Interviewer: The target's only histidine sits in a loop at this site, just ahead of a helix bearing acidic and hydrophobic side chains. The protein is a response regulatory domain-containing protein from a Dehalococcoidia bacterium, or possibly one domain of it, and the binder is a nanobody, numbered sequentially along its chain.

The target is: MQEQRRVLVVGRDTDDMDTVTSTLEGSGYSVTGTLHDDIAIDLAASSEFDAILMADMTQKERTELRGEVLRKQPKIKVVQAEGPESVLTLLKQALR

The starting nanobody is: QVQLVETGGGLVQAGGSLRLSCATSGFGKKIDLMGWYRQAPGKERELVASIFGKKQKIYADSVKGRFTISRDNAKNTISLEMNSLKPDDTAVYYCNIHEGGGRSERNWGQGTQVTVSS

Modelled complex:
């Protein structure tokens, strides 16, 4: 049975989160989204994800979250997006 | 200001079921994440189940298919239905809720004890 790719999305904006989630689910991904970094870290500790996608975050926030998540899942692919329009392309590249 | 009231723990035989509830109050305009954590003796606290928004649910791999998280917005409660309980599920269970607003605050109460005997 082919497993559906699992993506953790972390963002700051509710509308962007809705758009990103809908876009990725429409392309066949299993999406888990949160607006809270500590929940993202807890999720990475409790469940396996193929990628984490970070949106609407400053560089400092991305660097800190990336470090924490990689400690929990060293093989997770990390994707950074400026907004929802590029997320599918970037995710496909990272998971290639 | 934030109030979390956990109920429903107890002693149950393996294979049994329990339903935990967390009544919530004192939160501001945006409660956007709710979760259950557990901590067994000698182990780190771990996420058991989380609900985000209206429909997104995630479960720790160890409880998938056996536990169900649900949210009742009219009553401001979240629940954890636990079926097919195993001795390894023995732990203190904690409810955790995040408000929007940019500052994450984790307050852990006393929790509710779940003990699964063989």
């Amino acid at each position: 049975m082919q497993e559906q790719r699992r993506v953790l999305v972390v963002g700051r904006d509710t509308d962007d989160m809705d758009t990103v989630t809908s876009t990725l689910e429409g392309s066949g991904y299993s999406v888990t989204g949160t607006l809270h970094d500590d929940i993202a870290i807890d999720l990475a500790a409790s469940s396996e994800f193929d990628a984490i996608l970070m949106a609407d975050m400053t560089q400092k926030e991305r660097t800190e979250l990336r470090g924490e998540v990689l400690r929990k899942q060293p093989k997770i692919k990390v994707v950074q997006a400026e907004g929802p329009e590029s997320v599918l392309t970037l995710l496909k590249q990272a998971l290639r | 200001q934030v109030q979390l009231v956990e109920t429903g723990g107890g002693l149950v035989q393996a294979g049994g079921s329990l339903r935990l509830s967390c009544a919530t109050s004192g939160f501001g305009k945006k409660i956007d994440l709710m979760g259950w954590y557990r901590q067994a003796p000698g182990k780190e606290r771990e996420l058991v189940a989380s609900i985000f928004g209206k429909k997104q649910k995630i479960y720790a791999d160890s409880v998938k298919g056996r536990f169900t998280i649900s949210r009742d917005n009219a009553k401001n409660t979240i629940s954890l239905e636990m079926n097919s309980l195993k001795p390894d599920d023995t732990a203190v269970y904690y409810c955790n809720i995040h408000e929007g607003g940019g500052r994450s605050e984790r307050n852990w109460g006393q929790g509710t004890q779940v003990t699964v005997s063989s």

What kind of evidence do we have?

Designer: Every structure and binding outcome here is a prediction, with no affinity measurement behind it. Each round makes one edit to the best design so far and is judged against that design.

Interviewer: The first round is K30S, in the binder's CDR1. What does Lys30 touch?

Designer: The starting design has no reliable pose, so no contacts can be assigned. Computed binding is essentially unchanged by the edit. The placement stays uncertain with serine, and Lys30 remains.

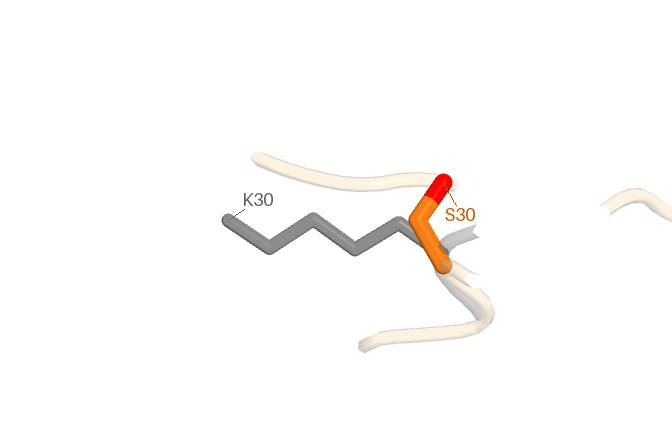
K30S, with the old binder laid onto the new pose and no target residue near enough to draw; close-ups show the old side chain in gray, the new in orange and target residues in blue. Dashes in these pictures mark polar contacts in a single prediction; the discussion ignores those that don't recur across predictions.

Interviewer: What about S104G, which removes a small polar side chain from CDR3?

Designer: Ser104 has no known partner either. The predicted effect is neutral. Glycine allows more backbone freedom, but the nanobody still finds no settled position, and the edit is dropped.

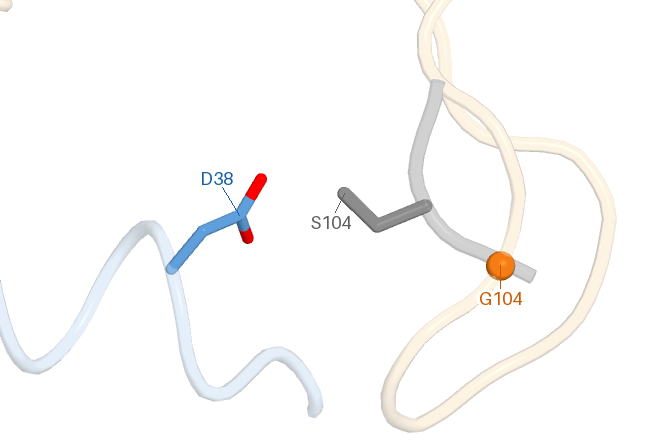
S104G, shown with target Asp38.

Interviewer: L33M trades one hydrophobic CDR1 residue for another. How does it fare?

Designer: With Leu33's contacts unknown, the comparison shows computed binding holding about level. The more flexible methionine leaves the pose unresolved and is not kept.

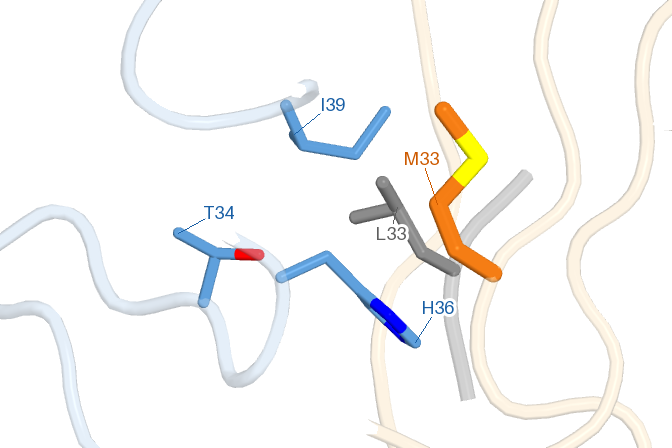
L33M, shown with target Thr34, His36 and Ile39.

Interviewer: I58R puts a positive charge in CDR2. What happens?

Designer: What Ile58 touches is unclear at this stage. The edit is predicted to diminish binding, so isoleucine stays. A long, charged side chain may be unwelcome here, but without a trustworthy pose that is only a guess.

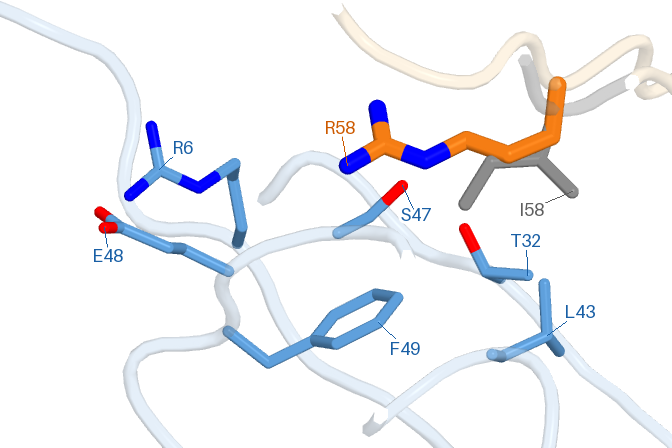
I58R, shown with target Arg6, Thr32, Leu43, Ser47, Glu48 and Phe49.

Interviewer: And L33I, which moves the branch of that side chain closer to the backbone?

Designer: Leu33 still has no assignable neighbours. There is no appreciable predicted effect, and isoleucine does not settle the pose. Leucine remains.

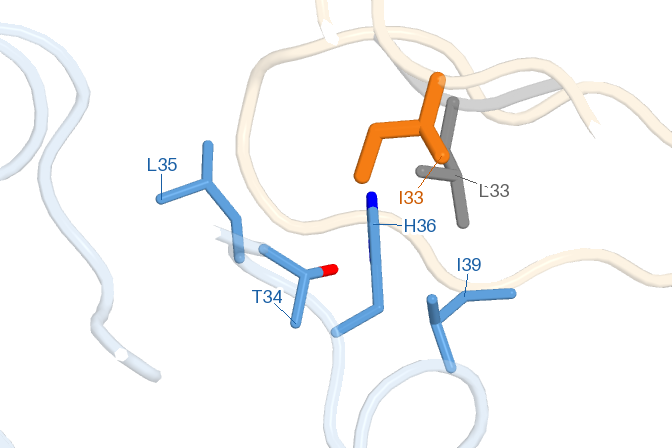
L33I, shown with target Thr34, Leu35, His36 and Ile39.

Interviewer: R106D reverses a charge in CDR3. What follows?

Designer: Arg106's partners are undefined so far. Computed binding goes down, and the edit is discarded. The pose is still too uncertain to explain this, though the target's acidic helix could plausibly repel an added carboxylate.

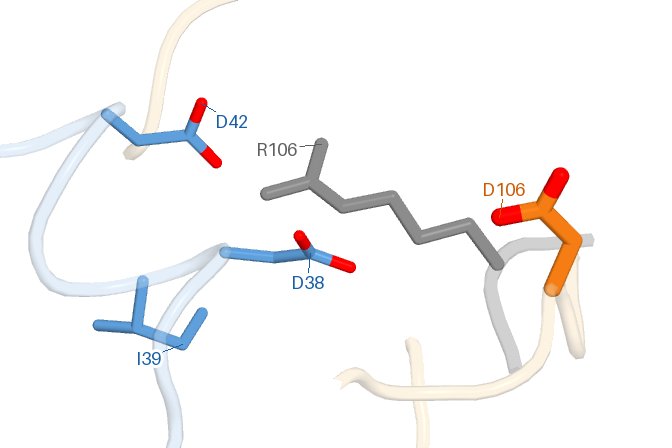
R106D, shown with target Asp38, Ile39 and Asp42.

Interviewer: L33F tries an aromatic ring in CDR1. What comes of it?

Designer: It replaces the same unplaced leucine, and the predicted effect is positive. There is now a credible pose, with Phe33 resting against Ile39 in the target's helix. Since methionine and isoleucine made no difference, a broad, rigid ring probably offers something that hydrophobicity alone does not. This becomes the best design so far.

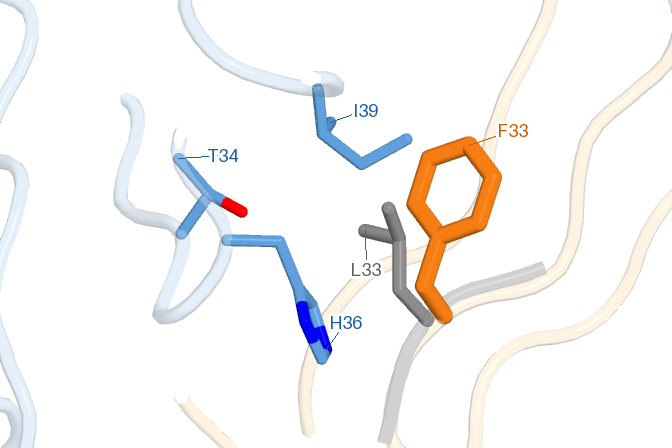
L33F, shown with target Thr34, His36 and Ile39.

Interviewer: With Phe33 in place, what does S104D do?

Designer: Ser104 only grazes the target's His36. Computed binding stays much the same. The aspartate lies near the like-charged target Asp38, apparently at little cost, perhaps because this position is peripheral. Serine is retained.

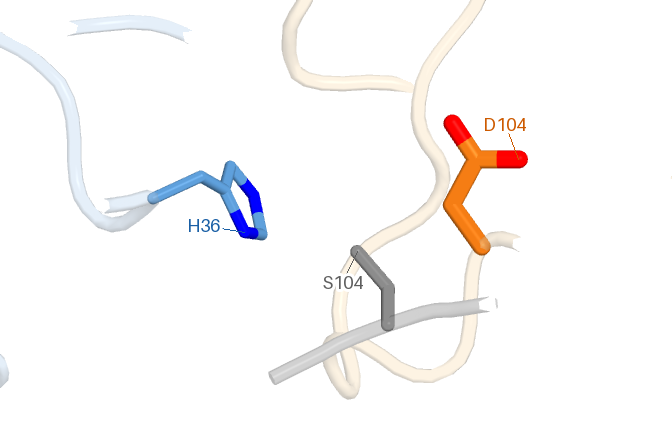
S104D, shown with target His36.

Interviewer: F52D swaps a CDR2 ring for a small acid. What is that ring doing?

Designer: Phe52 lies against Gly33 and Thr34 on a target strand. The predicted effect of replacing it is about nil. Asp52 hardly reaches Gly33, while binder Lys54 gains a salt bridge to target Asp18, which may offset the lost packing. The edit is not carried forward.

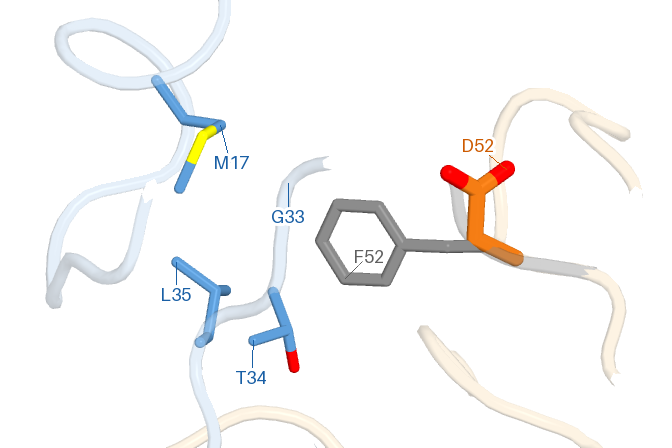
F52D, shown with target Met17, Gly33, Thr34 and Leu35.

Interviewer: And F52Y, which adds a hydroxyl to the ring?

Designer: Phe52 again starts on target Gly33 and Thr34, and computed binding hardly moves. Tyrosine keeps that packing and adds a hydrogen bond to the backbone of target Leu35. That bond may only repay the cost of taking the hydroxyl out of water. The position looks tolerant, and Phe52 stays.

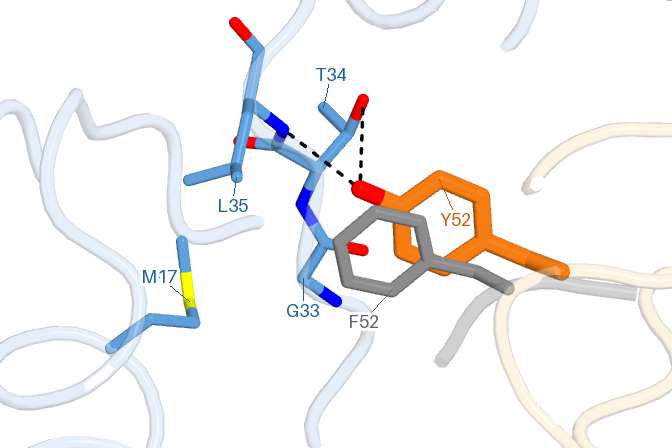
F52Y, shown with target Met17, Gly33, Thr34 and Leu35.

Interviewer: Next is I58F. Where does Ile58 sit in this pose?

Designer: It touches the target's Thr32, on the strand, and Leu43, on the helix. The edit is predicted to boost binding by a large margin. Phe58 keeps those neighbours and extends to target Ser46, Ser47 and Phe49. The ring likely fills a partly hydrophobic patch that isoleucine underfills and that the charged arginine suited poorly.

Interviewer: Does the rest of the interface shift?

Designer: Yes. Binder Phe52 now meets target Met17, and binder Asp61 hydrogen-bonds to target Ser47. The binder loses the hydrogen bond from Gln56 to the Val31 backbone, the one from its Tyr59 backbone to Ser47, and the packing of Arg106 on Asp38. Phe58 joins Phe33 in the best design so far.

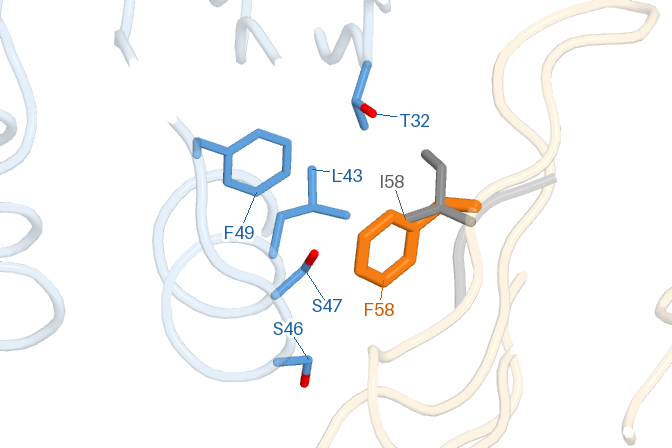
I58F, shown with target Thr32, Leu43, Ser46, Ser47 and Phe49.

Interviewer: D32E lengthens an acidic side chain in CDR1. What is the result?

Designer: Asp32 lies against the target's His36 and hydrogen-bonds to it. With the edit, the predicted effect is negative. Glu32 holds no lasting contact, and binder His98 also loses its hydrogen bond to target Asp38. The extra carbon probably misplaces the charge and disturbs the neighbouring interaction. Asp32 stays.

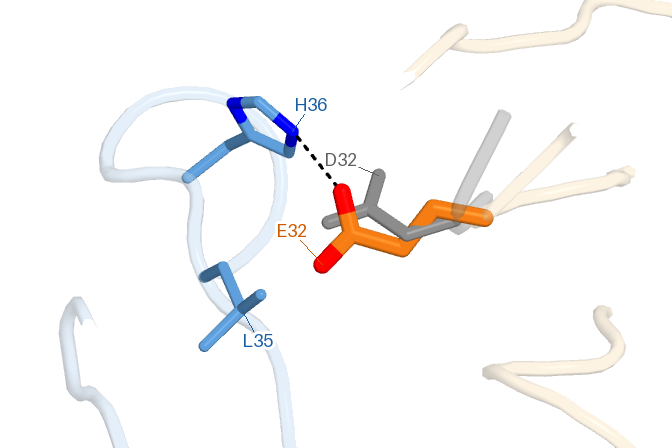
D32E, shown with target Leu35 and His36.

Interviewer: What about G101R, adding a long basic side chain to CDR3?

Designer: Gly101 just brushes target Leu35 and His36. Computed binding ends up roughly where it was. Arg101 hydrogen-bonds to the backbone of target Arg12, but pinning down such a flexible side chain may cost as much as the bond provides. Glycine is kept.

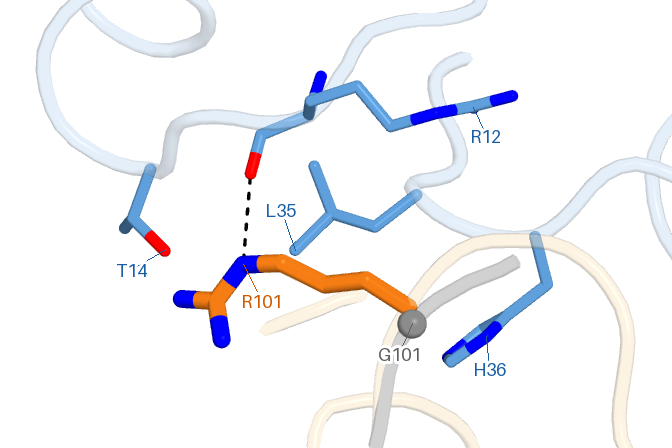
G101R, shown with target Arg12, Thr14, Leu35 and His36.

Interviewer: Q56S shortens a polar residue in CDR2. What does the glutamine contact?

Designer: Gln56 rests on target Thr32 and hydrogen-bonds to the backbone of Gly33. Shortening it is predicted to diminish binding. Ser56 has no persistent contact with the target, presumably because its hydroxyl cannot reach the strand. The design keeps Gln56.

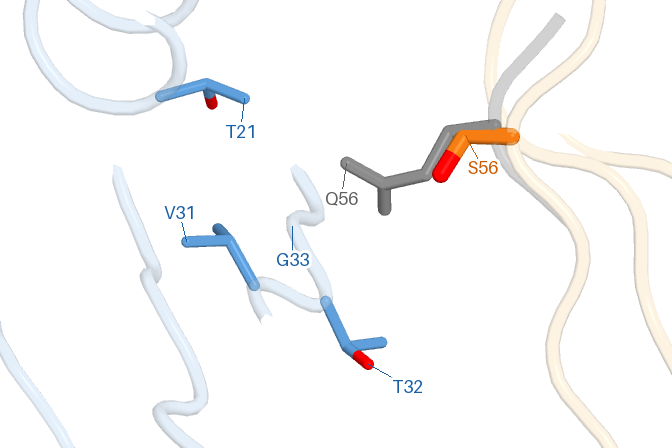
Q56S, shown with target Thr21, Val31, Thr32 and Gly33.

Interviewer: H98R is in CDR3. How does it compare?

Designer: His98 sits against target His36 and Ile39 and hydrogen-bonds to Asp38. With arginine, computed binding goes up. Arg98 preserves the packing and forms a salt bridge with Asp38, so a dependable positive charge beside that acid is the likely advantage. Nearby, binder Asp32 shifts its packing from His36 to Leu35. The best design so far now includes Arg98.

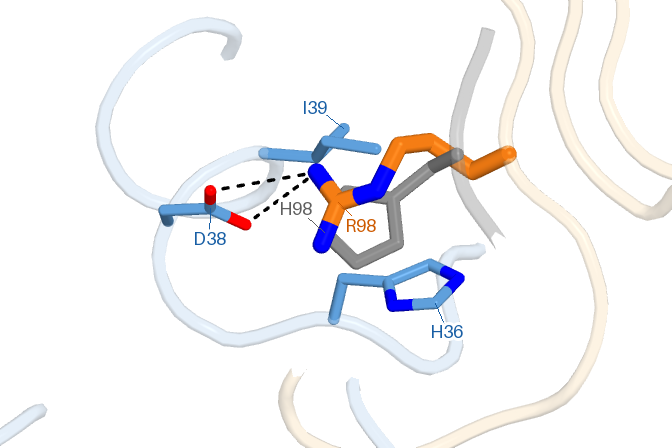
H98R, shown with target His36, Asp38 and Ile39.

Interviewer: D32I replaces the CDR1 acid with a branched hydrophobe. What happens?

Designer: Asp32 now leans on target Leu35 while still hydrogen-bonding to His36. The predicted effect is close to neutral. Ile32 only skims target Thr14, Leu35 and His36, so the contacts do not explain why it is tolerated when glutamate, in the earlier design, was not. The hydrogen bond is evidently dispensable in the model, but Asp32 stays.

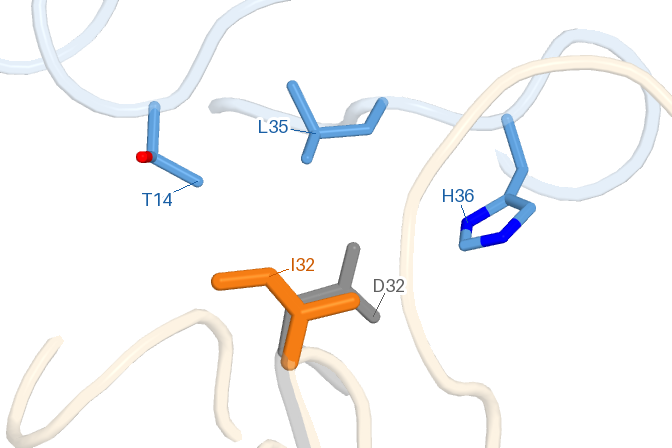
D32I, shown with target Thr14, Leu35 and His36.

Interviewer: Which design comes out best overall?

Designer: The one carrying L33F, I58F and H98R. Its computed binding is far above that of the start, and its interface is predicted with confidence.

Its sequence is: QVQLVETGGGLVQAGGSLRLSCATSGFGKKIDFMGWYRQAPGKERELVASIFGKKQKFYADSVKGRFTISRDNAKNTISLEMNSLKPDDTAVYYCNIREGGGRSERNWGQGTQVTVSS

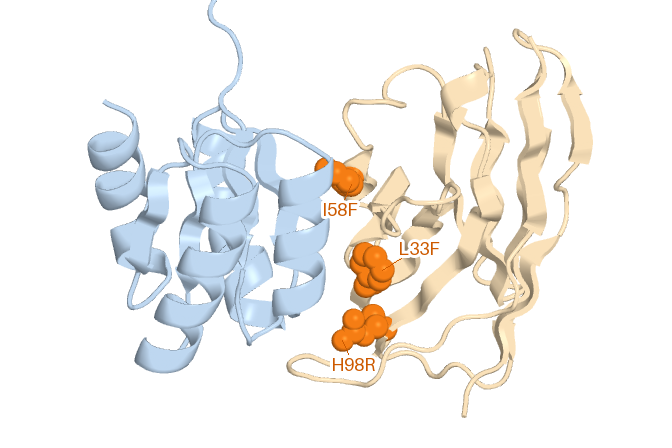
The whole final complex, with the target in pale blue, the binder in pale orange and the side chains that differ from the start as orange spheres.

Interviewer: So what does this target want from a binder?

Designer: The predictions favor aromatic rings at binder position 58, over the target patch around Thr32, Leu43 and Phe49, and at position 33, against Ile39. They also favor positive charge facing the acidic helix: in the final model, binder Arg98 pairs with Asp38, and Arg106 with both Asp38 and Asp42. Position 56 appears to need a polar side chain with glutamine's reach to the target's strand backbone.

Other modelled contacts go untested by these edits. The backbone of binder Gly100 and Gly102 hydrogen-bonds to target His36. In the framework, Tyr37 hydrogen-bonds to target Asp42, Leu47 lies on Asp42 and Leu43, and Asp61 forms a salt bridge with Arg6.

Binder positions 52, 101 and 104 tolerate the substitutions tried, and an added hydrogen bond does not by itself raise predicted binding. The predictions argue against glutamate at 32 and serine at 56 and, on evidence from uncertain poses, against arginine at 58 and aspartate at 106.